Antibody Fv substitutions against the bacterial ribonuclease P protein

A phenylalanine on a helix of the bacterial ribonuclease P protein component is the landmark of this site, with tyrosines beside it and leucines, arginines and a glutamate nearby.

Target sequence: MSGFSLRKDERILKGPHFKEVLTKGEKFQTGNFTVIFNPNDADKNRLGITVSKKVGNAVKRNRVKRLVREFFRLNKTQIPCCHDIVFIAKKGAASLNYFTLYEELKGFLE

Starting Fv: VH: QVQLVQSGAEVKKPGASVKVSCKAFGYTFTDYYMHWVRQAPGQGLEWVGWINAGTGETNYAQKFQGRVTMTRDTSISTAYMELSRLRSDDTAVYYCARQLDTKPGLDIWGQGTMVTVSS VL: DIQMTQSPSSVSASVGDRVTIACRASESIKNHLNWYQQRPGKAPQLLIYAATFLQSGVPSRFSGSGSGTDFTLTINSLQPEDFATYYCQQLGDKSSTFGGGTKLEIK

The predicted pose of the binder on its target:
Amino acid sequence: MSGFSLRKDERILKGPHFKEVLTKGEKFQTGNFTVIFNPNDADKNRLGITVSKKVGNAVKRNRVKRLVREFFRLNKTQIPCCHDIVFIAKKGAASLNYFTLYEELKGFLE
Amino acid sequence: QVQLVQSGAEVKKPGASVKVSCKAFGYTFTDYYMHWVRQAPGQGLEWVGWINAGTGETNYAQKFQGRVTMTRDTSISTAYMELSRLRSDDTAVYYCARQLDTKPGLDIWGQGTMVTVSS
Amino acid sequence: DIQMTQSPSSVSASVGDRVTIACRASESIKNHLNWYQQRPGKAPQLLIYAATFLQSGVPSRFSGSGSGTDFTLTINSLQPEDFATYYCQQLGDKSSTFGGGTKLEIK
């Protein structure tokens, strides 16, 4: 169904998987994110998001998570498969909208 | 129920100004951009600009720079568009339309406000 | 400024037909292209955003394709309620441009 958020199997749900990405993954810096790619043995990319408390209150942090999920969902066929991918949002991420997020992250698209 | 309700039709003379309101219901007004789009009779859609309802930041199409002012009142969840120095070719239906700042589309539209400029 | 060119300007078709409407941008707009339906006397309604993603509540007979400069809206098996005007829209951070519209009429 069109318009749905990410499916459950497109998210990193288990703590050990999350920690594995943080420990073993290849890290890239952007203005407002650390982005970490770790190859997986699945048939799809999976997304994890951590938002620093420096970004703001729970409302602001949840909004940043929505931004990243939307970027991933709308561009997933252009993200190289197949990795567990973790986004760590930095303080400035709260000022982004979908389009400014896209410009910052488009380097990860093929 | 999410909706946008606009002020009623206006008839103006050339050189006057008009201020159209757009009241939001059923959602958190400050999480969205409000766009204004106009449509002259029998014509297509023309983007006028947007206001960030949360910050008050605006962006206007170059055609309207210097003649349009967009504002909002967050206490009553209402956006406004004021167009000055009206000309007959400003006759149009003016729509407000919302954009969630995390999604790239105008998903809810007001009913439109007819503004007629005639001498 | 980005120019958006829609074609055809009008099309006549019958219930059950497949219709294709094109939209071309003067420069690459990536996937930042939306489609709207406007029935006579009504406000536009969002059909498709980000070139290919169906808005919630829109029937699956509508589909969008394309990226960069060339985009297509396809309506499979036309229904009576689909006779309307269709607009594409480039929507960016600081600006937006609509196409000229395509009027879909019953044959």
């Amino acid at each position: 169904m069109s318009g749905f958020s990410l499916r459950k199997d497109e998210r990193i749900l288990k703590g050990p998987h999350f920690k594995e990405v943080l420990t073993k993954g290849e890290k890239f810096q952007t203005g407002n994110f650390t982005v970490i790619f770790n190859p997986n043995d699945a048939d799809k990319n999976r997304l994890g998001i951590t938002v620093s408390k420096k970004v703001g209150n729970a409302v602001k942090r949840n909004r940043v998570k929505r931004l990243v999920r939307e970027f991933f969902r709308l561009n997933k066929t252009q993200i190289p498969c197949c990795h567990d991918i973790v986004f760590i949002a930095k303080k400035g991420a709260a000022s982004l909208n979908y389009f400014t997020l896209y410009e910052e992250l488009k380097g990860f698209l093929e | 129920q999410v909706q946008l309700v606009q002020s009623g039709a206006e008839v103006k003379k050339p050189g006057a100004s008009v201020k159209v309101s757009c009241k939001a219901f059923g959602y958190t007004f400050t999480d969205y951009y409000m766009h204004w789009v106009r449509q002259a009779p029998g014509q297509g859609l023309e983007w006028v600009g947007w206001i960030n309802a949360g910050t008050g930041e605006t962006n206007y199409a170059q055609k309207f720079q210097g003649r349009v002012t967009m504002t909002r009142d967050t206490s009553i969840s209402t956006a406004y568009m004021e167009l000055s120095r009206l000309r007959s070719d400003d006759t149009a239906v003016y729509y407000c339309a919302r954009q969630l700042d995390t999604k790239p589309g105008l998903d809810i539209w007001g009913q439109g406000t007819m503004v007629t400029v005639s001498s | 400024d980005i120019q958006m060119t829609q074609s055809p300007s009008s099309v006549s078709a019958s219930v059950g037909d497949r219709v294709t409407i094109a939209c071309r941008a003067s420069e690459s707009i990536k996937n930042h292209l939306n489609w709207y339906q406007q029935r006579p006397g009504k406000a536009p309604q969002l059909l498709i955003y980000a070139a290919t993603f169906l808005q919630s509540g829109v029937p699956s007979r509508f589909s969008g394709s394309g990226s960069g400069t060339d985009f297509t809206l396809t309506i499979n098996s036309l229904q009576p309620e689909d006779f309307a005007t269709y607009y594409c829209q480039q929507l960016g951070d600081k600006s937006s441009t609509f196409g000229g519209g395509t009027k879909l009429e019953i044959k």

All structures and outcomes here are computed predictions, and none has been checked by experiment. Numbering is sequential along each chain, and each variant is compared with the template, meaning the best design so far.

Heavy-chain D101T with light-chain Q55E gives a predicted gain and becomes the template. The threonine trades a salt bridge to target R63 for a hydrogen bond and keeps the backbone pairing with target Y98. Heavy-chain T102 and K103 now rest against target R63 and E70, respectively. Light-chain 55 makes no lasting contact either way, so a better seated heavy-chain loop is a plausible explanation, though neither substitution is isolated.

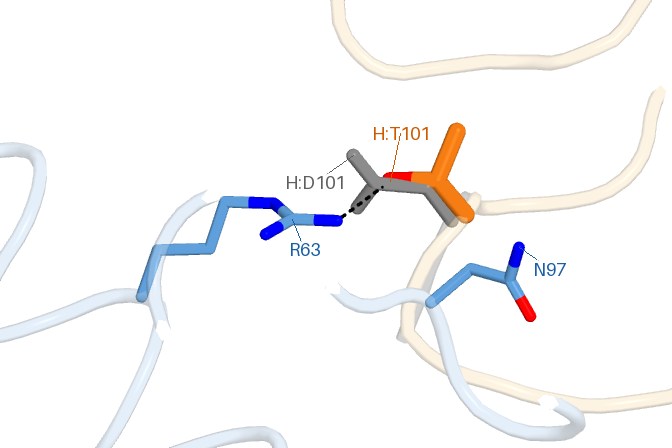
Heavy-chain D101T, with the old side chain gray, the new one orange, and target R63 and N97 blue. Here and below, any dashes link polar atoms that lie close in one sampled model; the text follows the consensus of the predictions, so the two can differ.

Heavy-chain T102N with light-chain Y49A/L91G brings a large predicted loss. In the template, the threonine meets target R63, R66 and L67, the tyrosine meets target R73 and L74, and the leucine lies against target F99. The variant cannot be placed reliably, perhaps because every substitution removes nonpolar surface.

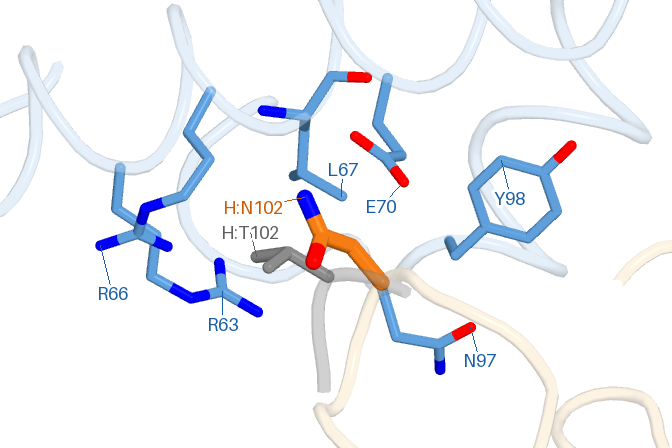
Heavy-chain T102N overlaid on the template's pose, near target R63, R66 and L67.

For heavy-chain T102W/K103N with light-chain F53A, the result is a predicted loss. Tryptophan spreads across target R63, R66, L67 and E70 but lacks threonine's hydrogen bond to R66. Asparagine gives up lysine's contact with target E70, and alanine only grazes target L74, which heavy-chain P104 also leaves. A new salt bridge from heavy-chain D31 to target R63 apparently does not compensate.

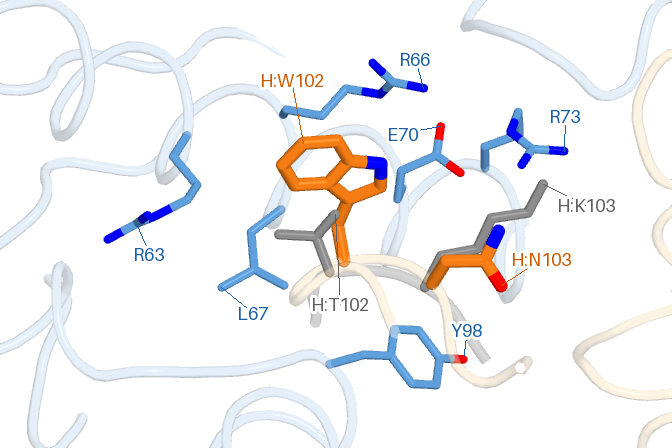
Heavy-chain T102W/K103N beside target R63, R66, L67 and E70.

Combining heavy-chain Y33N with light-chain N31I/H32F produces a large predicted loss. In the template, heavy-chain Y33 hydrogen bonds to target N97 and light-chain N31 to target N75, while light-chain H32 touches target F99 and Y102. Isoleucine's side chain cannot hydrogen bond and asparagine has less reach than tyrosine, but without a dependable structure these are only possible causes.

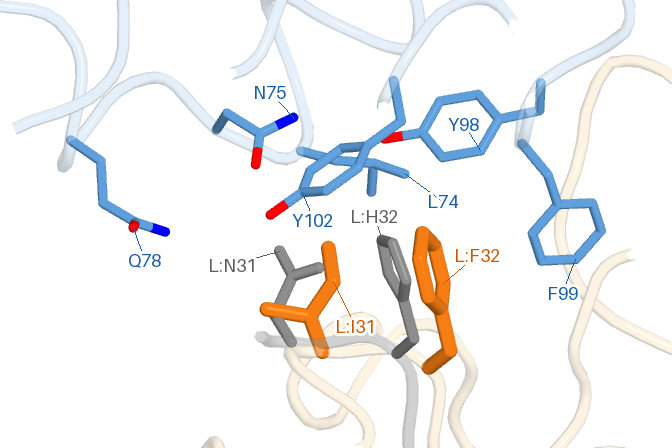
Light-chain N31I/H32F with target N75, F99 and Y102.

Heavy-chain P104R plus light-chain Y49F/D93H comes out as a large predicted loss. No clear binding arrangement emerges. The proline normally nestles among target L74, Y98 and F99, probably a poor home for a long, charged arginine. The light-chain substitutions also remove the hydroxyl that bonds to target R73 and replace a partner of target N97.

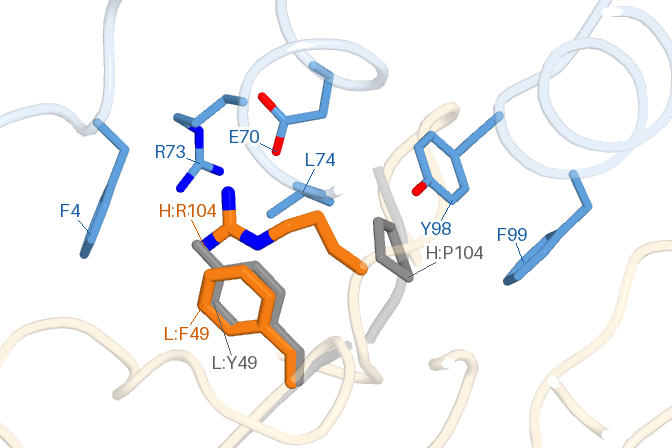
Heavy-chain P104R and light-chain Y49F superimposed on the template's pose, with target R73, L74, Y98 and F99.

With heavy-chain Q99A and light-chain S56V, there is a large predicted loss. The glutamine only brushes target F99, and the serine and both replacements make no persistent contact, so direct contacts explain little. The effect may be indirect, since heavy-chain Y33 loses target N97 and heavy-chain T102 shifts its packing from target R63 to R66.

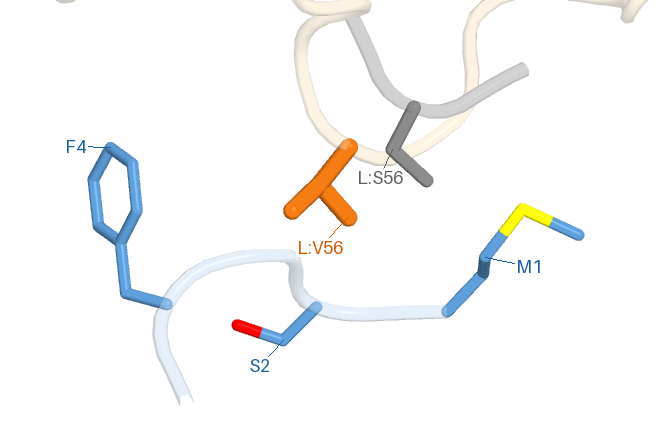
Light-chain S56V near target M1, S2 and F4.

Light-chain H32V/F53W leads to a large predicted loss. The original rings lie against target F99 and Y102, and target L74, respectively. Valine may be too short for the first spot or tryptophan too bulky for the second, but the modelled complex is too uncertain to say.

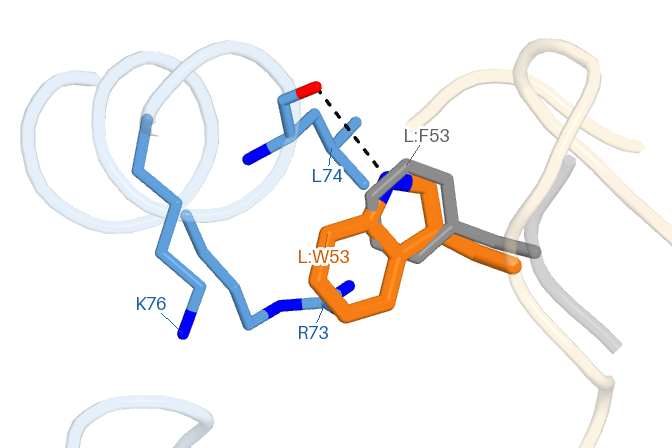
Light-chain F53W with target R73, L74 and K76.

Heavy-chain G105Q with light-chain H32F/D93Y yields a predicted gain, and all three are carried forward. Phenylalanine keeps histidine's contacts with target F99 and Y102 and adds Y98. Tyrosine preserves aspartate's hydrogen bond to target N97 while lying against N97, F99 and T100. The glutamine stays off the target, although heavy-chain K103 gains a salt bridge to target E70. Fuller coverage of the aromatic patch is a reasonable inference, and H32F is evidently tolerable in this company despite its earlier appearance in a loss.

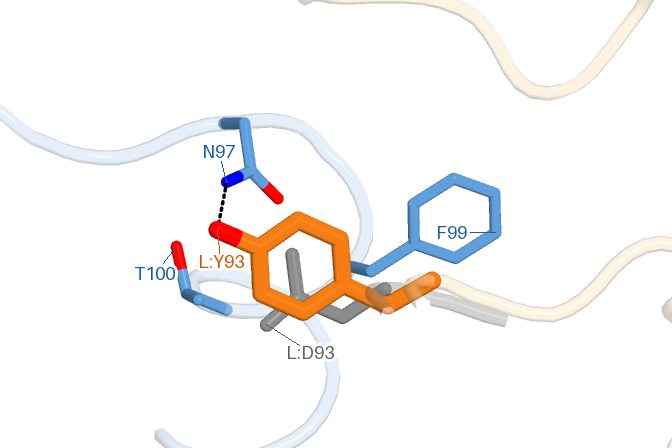
Light-chain D93Y beside target N97, F99 and T100.

Pairing heavy-chain P104Y with light-chain F53L causes a large predicted loss. Both original residues cover target L74, and the variant has no trustworthy placement. Like arginine earlier, tyrosine may crowd the proline's niche or relax a loop shape that proline holds.

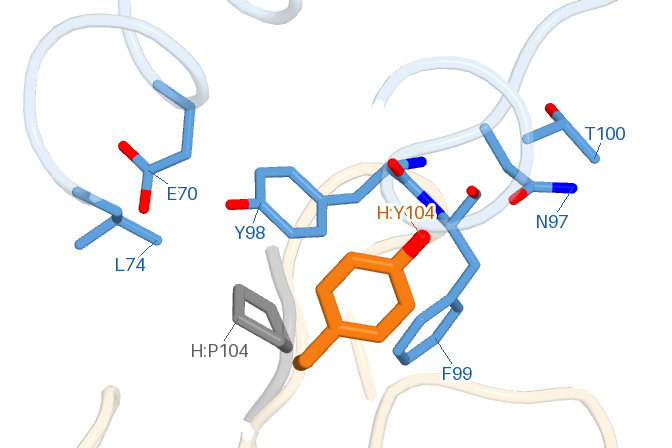
Heavy-chain P104Y laid over the template's pose, among target L74, Y98 and F99.

Heavy-chain Q99Y with light-chain Y49I/F53V shows a large predicted loss. The new tyrosine reaches target F99, and both aliphatic side chains touch target L74. However, the hydrogen bond to target R73 disappears, as do the links from heavy-chain Y33 to target N97, heavy-chain K103 to target E70 and light-chain L91 to target F99. New hydrophobic contact seems a poor exchange for these.

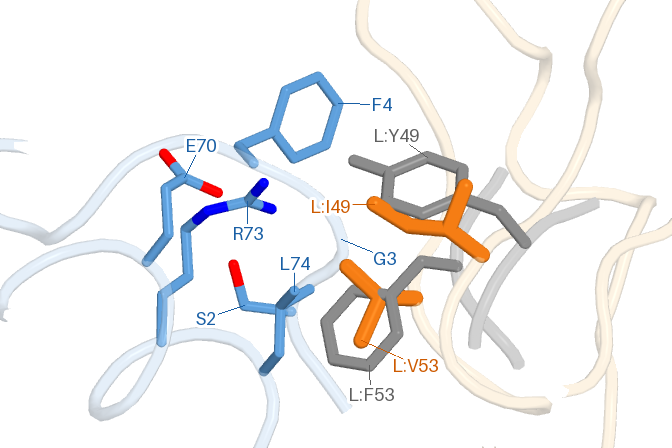
Light-chain Y49I/F53V with target G3, R73 and L74.

From light-chain E55D/L91T comes a large predicted loss. The glutamate merely skims target F4, whereas the leucine presses on target F99. That makes the shorter, more polar threonine the likelier cause, though there is no reliable structure to check.

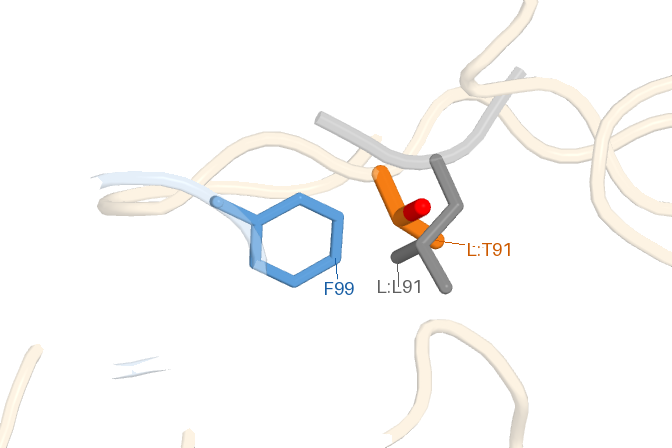
Light-chain L91T next to target F99.

Light-chain L91W/Y93V registers a large predicted loss. Both template residues flank target F99, and the variant's position is unresolved. Tryptophan may overfill the leucine's space, while valine cannot reproduce tyrosine's reach or its hydrogen bond to target N97.

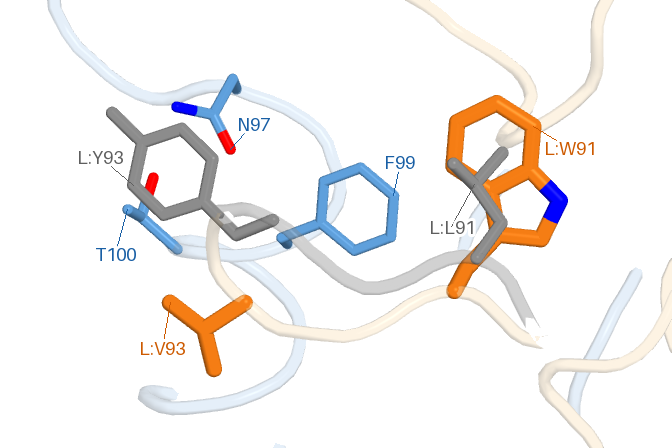
Light-chain L91W/Y93V mapped onto the template's pose, with target N97, F99 and T100.

Heavy-chain K103R with light-chain Y49F/G92L amounts to a predicted loss. Arginine keeps the salt bridge to target E70 without lysine's packing there, and leucine, like glycine, hardly reaches target F99. Phenylalanine touches target L74 but cannot hydrogen bond to target R73. Every replacement at light-chain 49 lacks that hydroxyl, which suggests it matters without proving it.

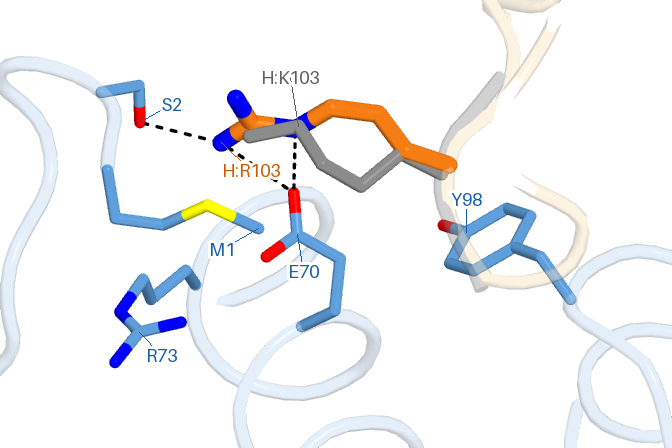
Heavy-chain K103R near target E70, R73 and Y98.

Heavy-chain L100D with light-chain K30G delivers a predicted gain and becomes the template. Glycine gives up contact with target Y102 but also removes a positive charge close to target K106. Heavy-chain 100 has no stable contact before or after, and heavy-chain P104 slips off target F99. Both substitutions make the Fv more negative, which may suit this basic target.

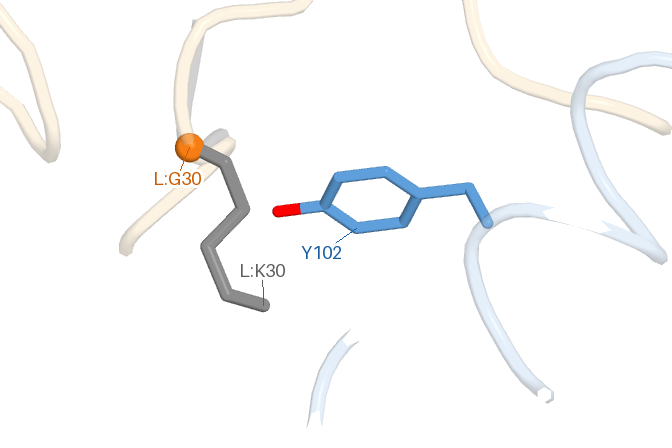
Light-chain K30G beside target Y102.

Heavy-chain T101D/Q105Y with light-chain S95T results in a predicted loss. Aspartate restores the salt bridge to target R63, tyrosine just brushes target E70 and R73, and light-chain 95 stays out of contact. Heavy-chain P104 regains target F99, but heavy-chain Q99 loses it, and light-chain Y93 loses its hydrogen bond to target N97. As in the first variant, the design with threonine fares better, so a salt bridge is no guarantee of improvement.

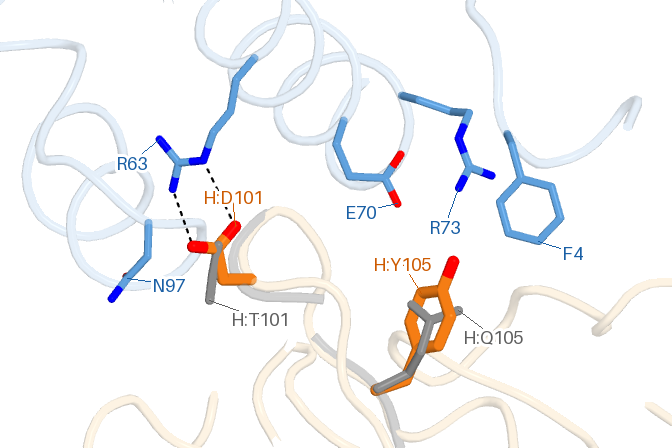
Heavy-chain T101D/Q105Y with target R63, E70 and R73.

Light-chain L91Y/G92Y gives a large predicted loss. The tyrosine at 92 reaches target F99 and hydrogen bonds to target E103, but the one at 91 loses leucine's contact with F99. Light-chain Y93 also lets go of target N97 and T100, suggesting that the added bulk rearranges the loop.

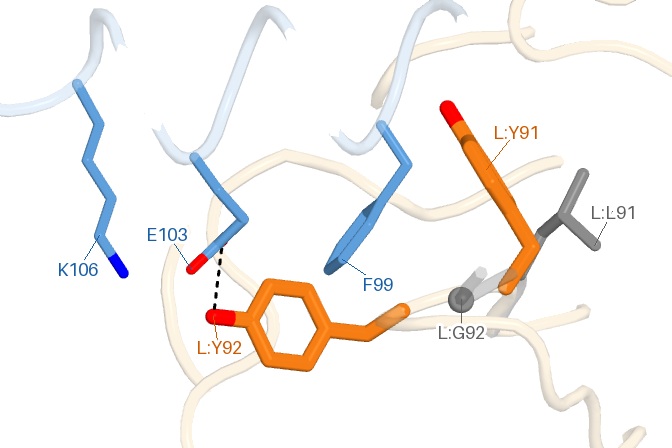
Light-chain L91Y/G92Y near target F99, E103 and K106.

The best design overall carries heavy-chain L100D/D101T/G105Q and light-chain K30G/H32F/Q55E/D93Y. It shows a large predicted gain over the start, with a confidently modelled interface.

Final Fv: VH: QVQLVQSGAEVKKPGASVKVSCKAFGYTFTDYYMHWVRQAPGQGLEWVGWINAGTGETNYAQKFQGRVTMTRDTSISTAYMELSRLRSDDTAVYYCARQDTTKPQLDIWGQGTMVTVSS VL: DIQMTQSPSSVSASVGDRVTIACRASESIGNFLNWYQQRPGKAPQLLIYAATFLESGVPSRFSGSGSGTDFTLTINSLQPEDFATYYCQQLGYKSSTFGGGTKLEIK

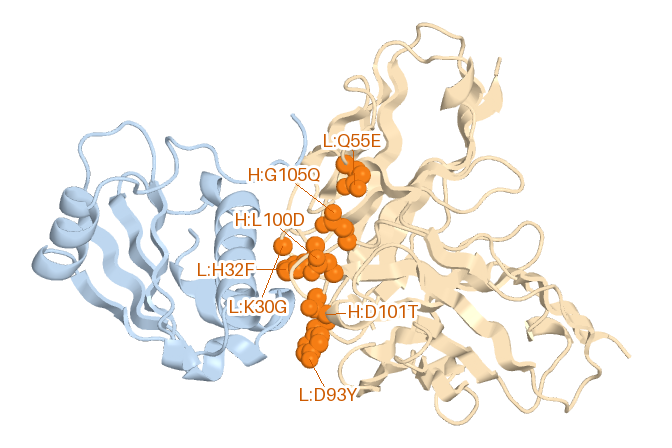
The final complex, with the target pale blue, the Fv pale orange and the substituted side chains as orange spheres.

For this target, the predictions favor surrounding its F99 with aromatic rings at light-chain 32 and 93 and a medium-sized leucine at light-chain 91. Target L74 is best covered by compact heavy-chain P104 with light-chain Y49, A50 and F53. Around that core, they favor hydrogen bonds from heavy-chain Y33 and light-chain Y93 to target N97, light-chain N31 to target N75 and light-chain Y49 to target R73. Threonines at heavy-chain 101 and 102 suit the surface around target R63, and lysine at heavy-chain 103 suits target E70.

The predictions disfavor resizing light-chain 91 or 53, enlarging heavy-chain 104, replacing heavy-chain Q99, stripping those hydrogen bonds and, possibly, placing positive charge near target K106. Because every variant combines substitutions, each of these preferences remains an inference.